Editing a minibinder against the endodeoxyribonuclease RusA

The target was the crossover junction endodeoxyribonuclease RusA from Bacillota: MKCIGTSEEEYNTVRQKKRATLVIYRTLSGLNEYTKACRSNKFVGAKMKKTTEDIITWHIMQQKLGHFEGKIKLAFRWYEPNRKRDLDNICFAKKFILDALVSSGTIEADSWRCVVGFTDNFFVDNDNPRIEVDIYEQ

The starting design was a helical minibinder of 84 residues: GKEEIKKLFIELFKKILKKFKKIVKEKDIKDEKVLRAAFAYVSEDALEEIANEKGFDEDQTDFFYDIFYEFYDEILEKALAAVQ

Predicted complex (target, then binder):
């Protein structure tokens, strides 16, 4: 009875230990931008998606994130230059980030086997728009 | 018109190529996967700079980006040839 044999606080503390932070030094296209590109034609939308994933891959490579084989949780912090975009539009880009984490080999998959949860928090930083992704290994 | 768009994309390609050559040299990039990732990064940086310099509104920016994505593979191929 491992969980009963240790305090819940100790168990939760161990399970929430941060292993890495990915920083993407820009905002990313959200749902509205992606949907508009797809309506232009499917080639434009597909290329936008691939290009966005390659930009994220660049950041992953430069920051040498490594590889996580266990289950992970992610904490997303979205720093927008202003309040013009709705929150659900902004965090749609999580799909591109997860896809890039898989395609770069940083994580095994973005399914329930590997990604067991995430949080989103939103901020305004007009001088340094960016996305911070804390990775917690379970 | 067509003349203005052509002129804009000549300017864009020159800016992309300058940034790409610089980062490839600075990071000693040889691997094609890394080259493609670097290209994506610098090309969106160049797009943003030009849109800001020209004072594009949202519709003009969307149009500019749509054309870039339509010709992405062609621009990438030319940039890769220039550094290899």
């Amino acid at each position: 009875m491992k969980c009963i044999g240790t305090s819940e606080e100790e168990y939760n503390t161990v399970r929430q230990k941060k292993r890495a932070t990915l920083v993407i030094y820009r905002t990313l296209s959200g749902l509205n931008e992606y949907t508009k590109a797809c309506r232009s034609n499917k080639f434009v939308g597909a290329k936008m998606k691939k290009t966005t994933e390659d930009i994220i891959t660049w950041h992953i490579m430069q920051q040498k994130l490594g590889h996580f084989e266990g289950k992970i949780k992610l904490a997303f912090r979205w720093y927008e230059p202003n309040r013009k975009r709705d929150l659900d539009n902004i965090c749609f880009a999580k799909k591109f980030i997860l896809d890039a984490l898989v395609s770069s080999g940083t994580i095994e998959a973005d399914s329930w086997r590997c990604v067991v949860g995430f949080t989103d928090n939103f901020f305004v930083d007009n001088d340094n728009p960016r996305i911070e992704v804390d990775i917690y290994e379970q | 018109g067509k003349e203005e768009i052509k002129k804009l994309f000549i300017e864009l390609f020159k800016k992309i190529l300058k940034k790409f050559k610089k980062i490839v040299k600075e990071k000693d990039i040889k691997d094609e996967k890394v080259l493609r990732a670097a290209f994506a990064y610098v090309s969106e940086d160049a797009l943003e700079e030009i849109a800001n310099e020209k004072g594009f509104d949202e519709d003009q920016t969307d149009f500019f980006y749509d054309i870039f994505y339509e010709f992405y593979d062609e621009i990438l191929e030319k940039a890769l040839a220039a550094v290899q």

Every structure and effect described here came from computational prediction, and none was measured.

The site on RusA was mostly helical. At one end, target W58 was surrounded by binder I23 from helix 1, I29 from the following loop, and A37, A38 and Y41 from helix 2. Binder K33 and V34 lay against target M61, and binder K27 hydrogen-bonded to target Q62. Further along, binder helix 3 laid Y69 and Y72 over a patch formed by target V44, K47, M48 and T51. Binder E44, D62 and D73 made salt bridges to target R26, K36 and K47, respectively. Each mutant was made from the best design so far, the incumbent, and compared with it.

1. A40E put a long, acidic side chain on binder helix 2, where the alanine had rested against target D54. Computed binding fell sharply, and the starting design remained the incumbent. The mutant could not be placed reliably on the target, so there were no new contacts to interpret. The glutamate probably crowded D54, repelled it, or both.

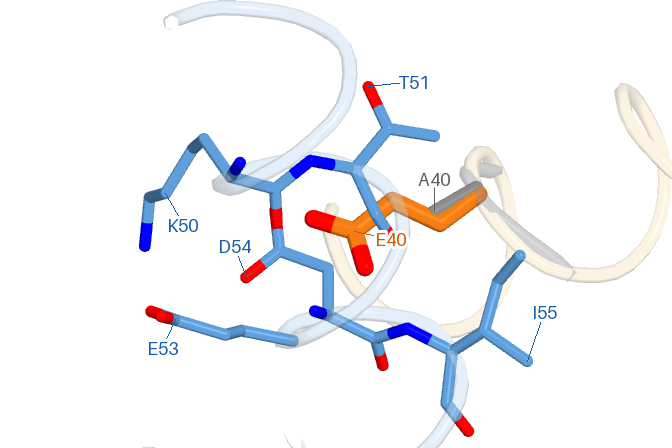
A40E laid onto the earlier design's pose, with the old side chain in gray, the new one in orange, and target K50, T51, E53, D54 and I55 in blue. In every panel, a dashed line is a polar contact in that particular model; some don't hold up in repeat predictions, and the text doesn't count them.

2. Y41L replaced the helix 2 tyrosine that had touched target W58 and H59. The mutant scored above the starting design and became the incumbent. Leucine kept the contact with W58 and gave up H59. Elsewhere, binder V34 reached target W58, and new salt bridges joined binder D45 to target R26 and binder E58 to target K36. Removing the bulky ring may have let the binder settle more favorably across the site.

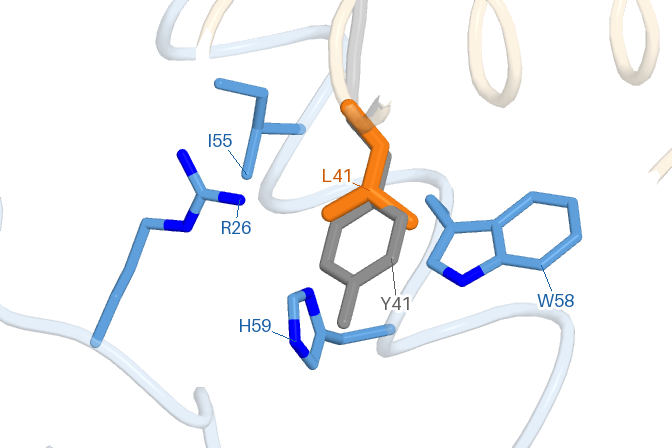
Y41L with target R26, I55, W58 and H59.

3. D66A removed a carboxylate on helix 3 that had hydrogen-bonded to target S40. Computed binding was essentially unchanged, and the edit was not kept. The alanine only grazed target S40 and V44, which suggested that the hydrogen bond contributed little, as is common where water can take the place of a polar partner.

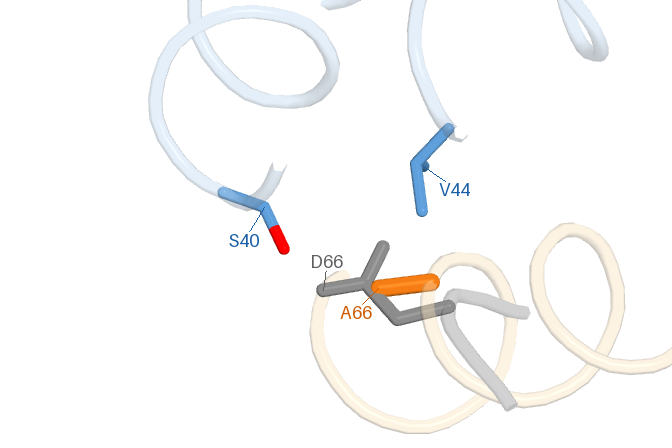
D66A beside target S40 and V44.

4. E70L changed a helix 3 glutamate that had made only glancing contact with target V44. The edit was expected to enhance affinity and was carried forward with Y41L. The leucine sat against V44, extending the nonpolar contact made by binder Y69. The likely gain came from covering the valine with hydrocarbon, in place of a charged group that prefers to stay in water.

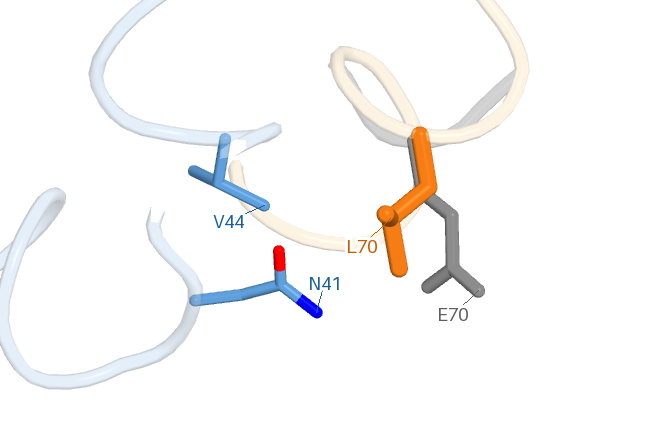
E70L with target N41 and V44.

5. D66A was tried again, now alongside L70, in a background where the aspartate both hydrogen-bonded to target S40 and leaned on target V44. It scored about level with the incumbent, so D66 stayed. Alanine preserved the V44 contact without the hydrogen bond, which again looked dispensable.

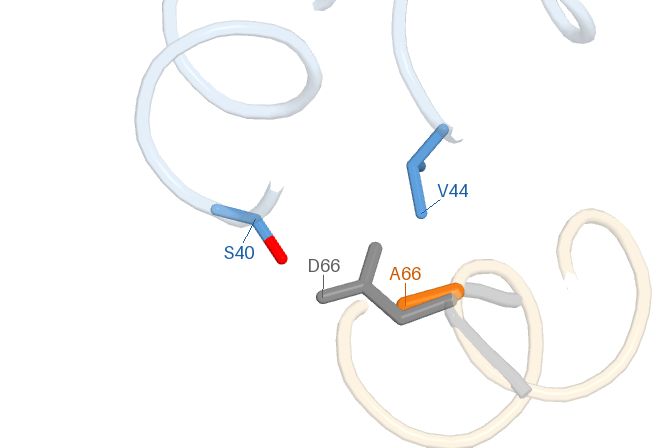
D66A and the target residues S40 and V44.

6. Y69F took the hydroxyl off the helix 3 tyrosine that lay across target V44, K47, M48 and T51. Predicted affinity held steady, and the incumbent kept its tyrosine. Phenylalanine covered the same residues, although binder E44 lost its contact with target T51. The ring therefore seemed to do the work here, with little help from the hydroxyl.

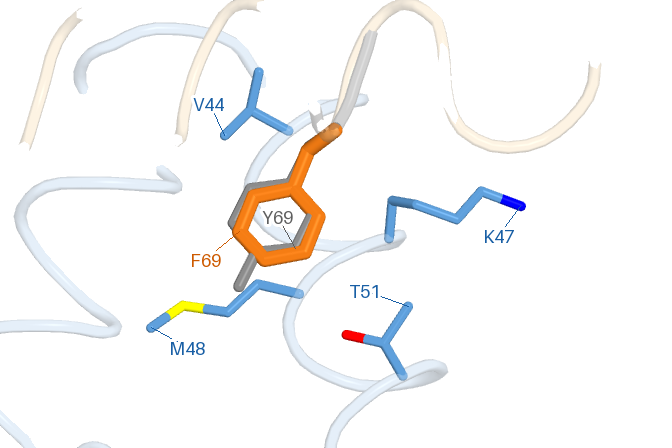
Y69F with target V44, K47, M48 and T51.

7. K27N shortened a helix 1 lysine that, in the incumbent, rested on target W58. The edit was expected neither to help nor to hurt and was set aside. Asparagine still touched W58 and made a hydrogen bond to target Q62, as the lysine had in the starting design. That bond may only have repaid the cost of taking the amides away from water.

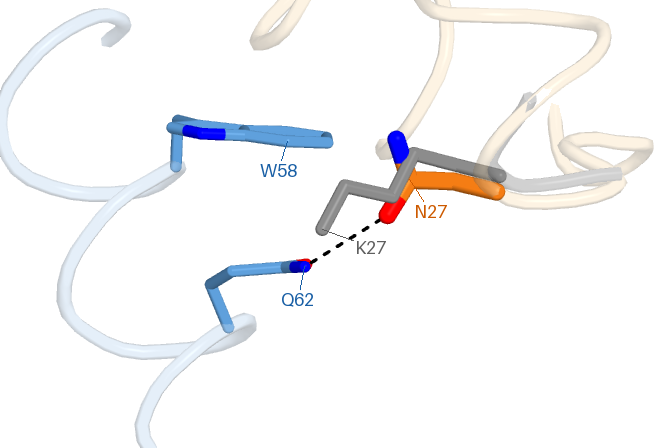
K27N near target W58 and Q62.

8. D66E added a methylene to the aspartate that contacted target S40 and V44. Computed binding hardly moved, and the incumbent stood. Glutamate reproduced both the hydrogen bond to S40 and the packing against V44, so the extra reach apparently found nothing further to use.

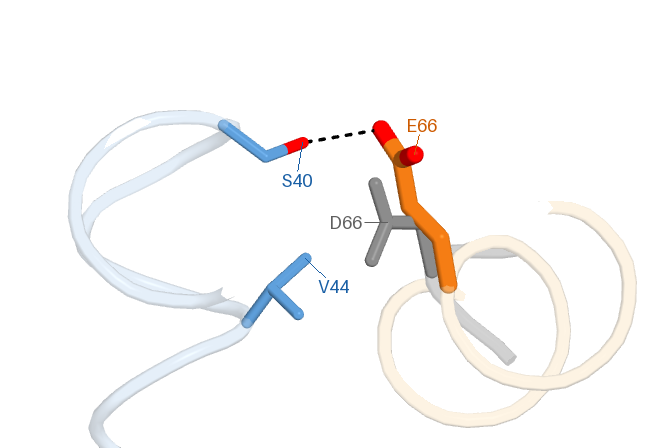
D66E alongside target S40 and V44.

9. K33Y introduced an aromatic ring on helix 2, where the lysine by then only brushed target M61, S103 and S104. The mutant scored on a par with the incumbent and was not adopted. Tyrosine did lie against target T57 and M61, and the contacts alone did not explain why this closer packing brought no gain.

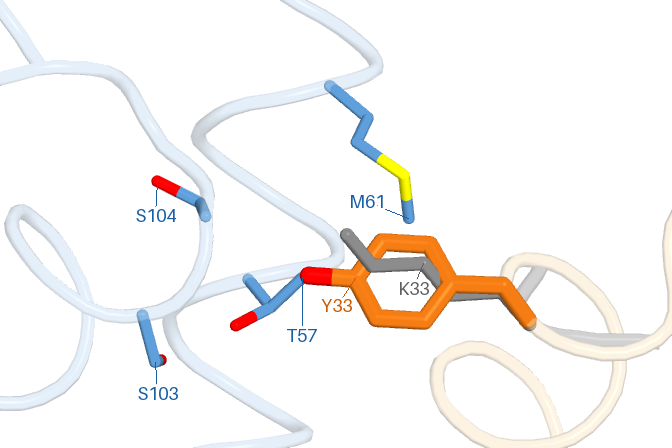
K33Y with target T57, M61, S103 and S104.

10. E58K reversed the charge of the binder glutamate on helix 3 that had formed a salt bridge with target K36. There was no appreciable change in computed binding, and the glutamate was retained. The new lysine put a positive charge close to K36, normally an unfavorable arrangement. Solvent may have screened these flexible side chains, and binder D62 offered K36 another acidic partner.

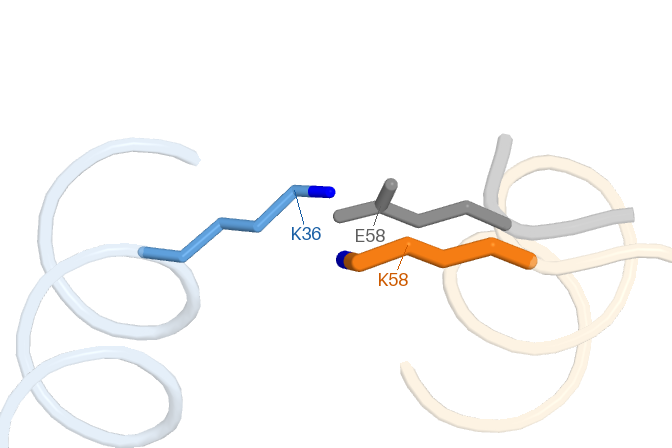
Binder E58K beside target K36.

11. L41D put an acid in place of the leucine that touched target W58 and made a backbone hydrogen bond with target R26. The two designs scored about the same, and L41 stayed. Aspartate kept both interactions and added a salt bridge to R26. Binder E48 also paired with that arginine, while binder E44 traded its salt bridge to it for simple packing and lost touch with target T51. Binder K33 regained target M61. These gains and losses may have cancelled. Since such different residues served equally, the earlier benefit at position 41 probably owed more to removing tyrosine than to leucine's hydrophobicity.

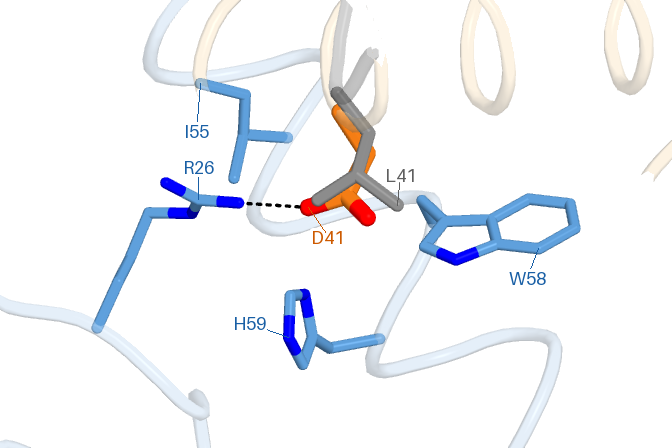
L41D among target R26, I55, W58 and H59.

12. D66N neutralized the aspartate that hydrogen-bonded to target S40 and lay against target V44. Expected affinity was much as before, and the edit was dropped. Asparagine held on to S40 but no longer packed against V44. With alanine, glutamate and asparagine all tolerated, neither charge nor exact length seemed to matter much at binder position 66.

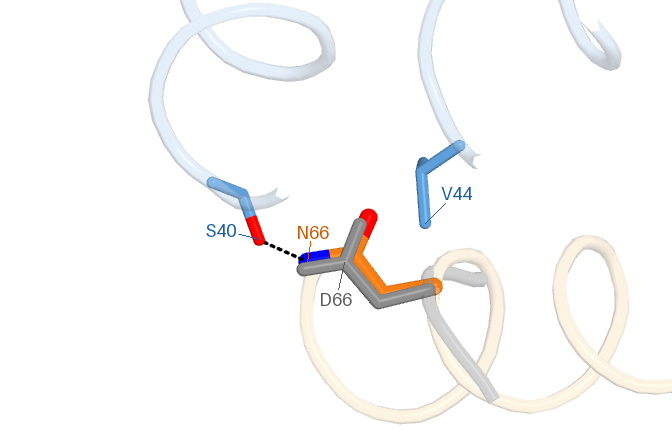
D66N with target S40 and V44.

13. Y69W enlarged the aromatic residue that covered target V44, K47, M48 and T51. This mutant scored far below the incumbent and was discarded. Tryptophan still touched V44, K47 and M48, but hydrogen-bonded to T51 instead of packing against it, and binder E44 lost its T51 contact. That last loss had been harmless with Y69F, so it was an unlikely explanation. The larger indole may have fitted the patch poorly, though the modest contact changes did not account for so large a drop.

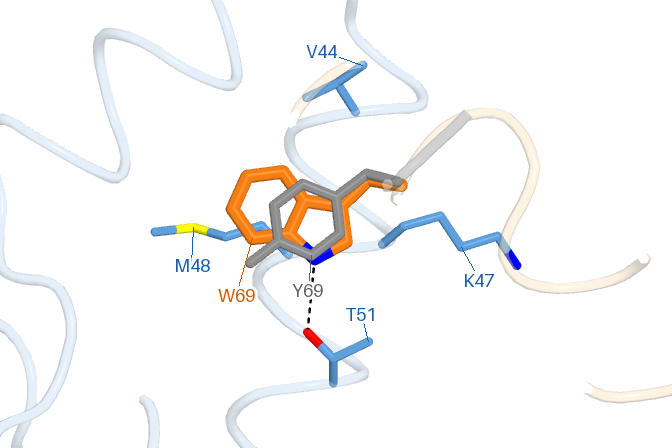
Y69W beside target V44, K47, M48 and T51.

14. Y69E exchanged the same tyrosine, with its contacts to target V44, K47, M48 and T51, for a flexible acid. Computed binding went down steeply, leaving the incumbent in place. No trustworthy binding arrangement emerged. Although glutamate could in principle have paired with K47, it probably left the valine and methionine poorly covered while bringing a charge close to them.

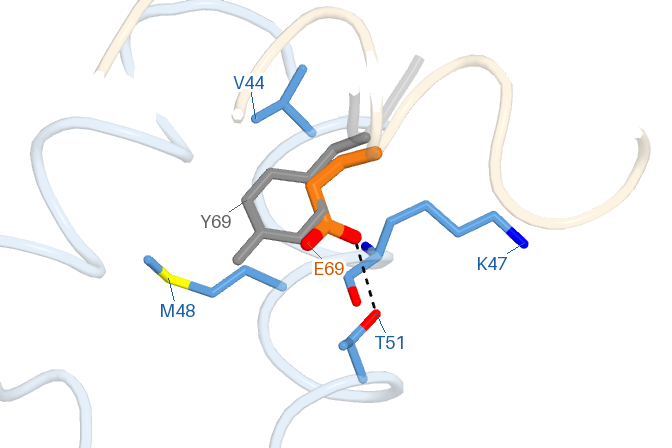
Y69E laid onto the earlier design's pose, with target V44, K47, M48 and T51.

15. I23L moved the branch point of a helix 1 side chain that touched target W58. The predicted effect was negligible, and isoleucine was kept. Leucine met W58 as well, suggesting that either aliphatic shape suited this side of the tryptophan.

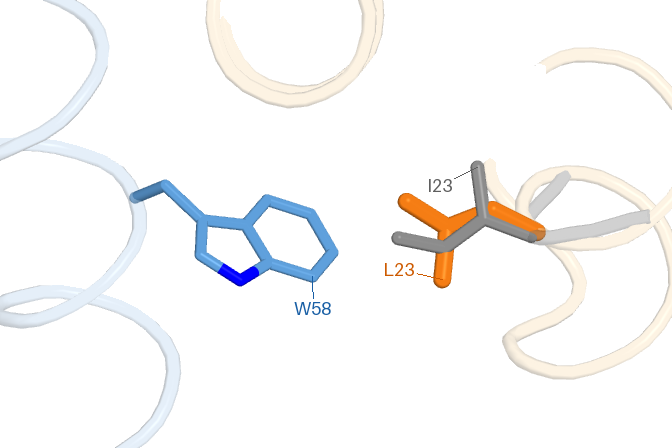
I23L next to target W58.

16. A37L enlarged a helix 2 alanine whose contact had been with target W58. Computed binding went up, and the mutant became the incumbent. Leucine kept W58 and also reached target D54 and T57. Binder A40 no longer touched D54, and binder E44 switched from packing against target T51 to hydrogen-bonding with it. The leucine probably filled space beside the tryptophan that a methyl group had left open, though the accompanying shifts may also have contributed.

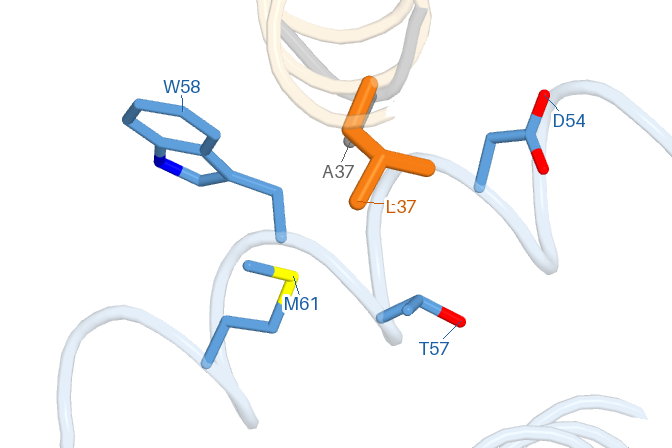
A37L with target D54, T57, W58 and M61.

The best design carried A37L, Y41L and E70L, scored far above the start, and had a confidently predicted interface. Its sequence was: GKEEIKKLFIELFKKILKKFKKIVKEKDIKDEKVLRLAFALVSEDALEEIANEKGFDEDQTDFFYDIFYLFYDEILEKALAAVQ

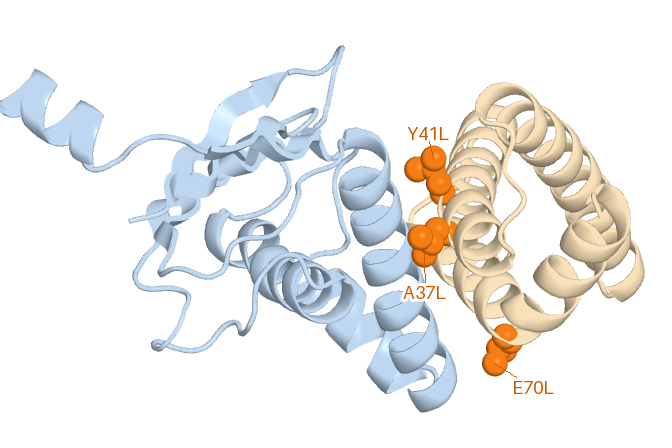
The whole final complex, with the target in pale blue, the binder in pale orange, and the side chains changed by A37L, Y41L and E70L as orange spheres.

Taken together, the predictions favored a binder that covered two largely nonpolar patches with side chains of suitable size. The first centered on target W58, enclosed by binder I23, K27, I29, V34, L37, A38 and L41. Leucine was preferred to alanine at binder position 37, whereas position 41 did better with something smaller than tyrosine, either leucine or aspartate. The second patch, target V44, K47, M48 and T51, was covered by binder Y69, L70 and Y72. It favored a single aromatic ring at position 69, tyrosine or phenylalanine, and leucine over glutamate at position 70.

Around these patches, the best model paired binder E44 and D45 with target R26, binder E58 and D62 with target K36, and binder D73 with target K47. Of those acids only E58 was edited, and it tolerated charge reversal, so the value of the others remained untested. Hydrogen bonds from binder positions 27 and 66, and extra packing from position 33, made little computed difference. What the predictions argued against was glutamate at binder position 40, facing target D54, and either tryptophan or glutamate at binder position 69.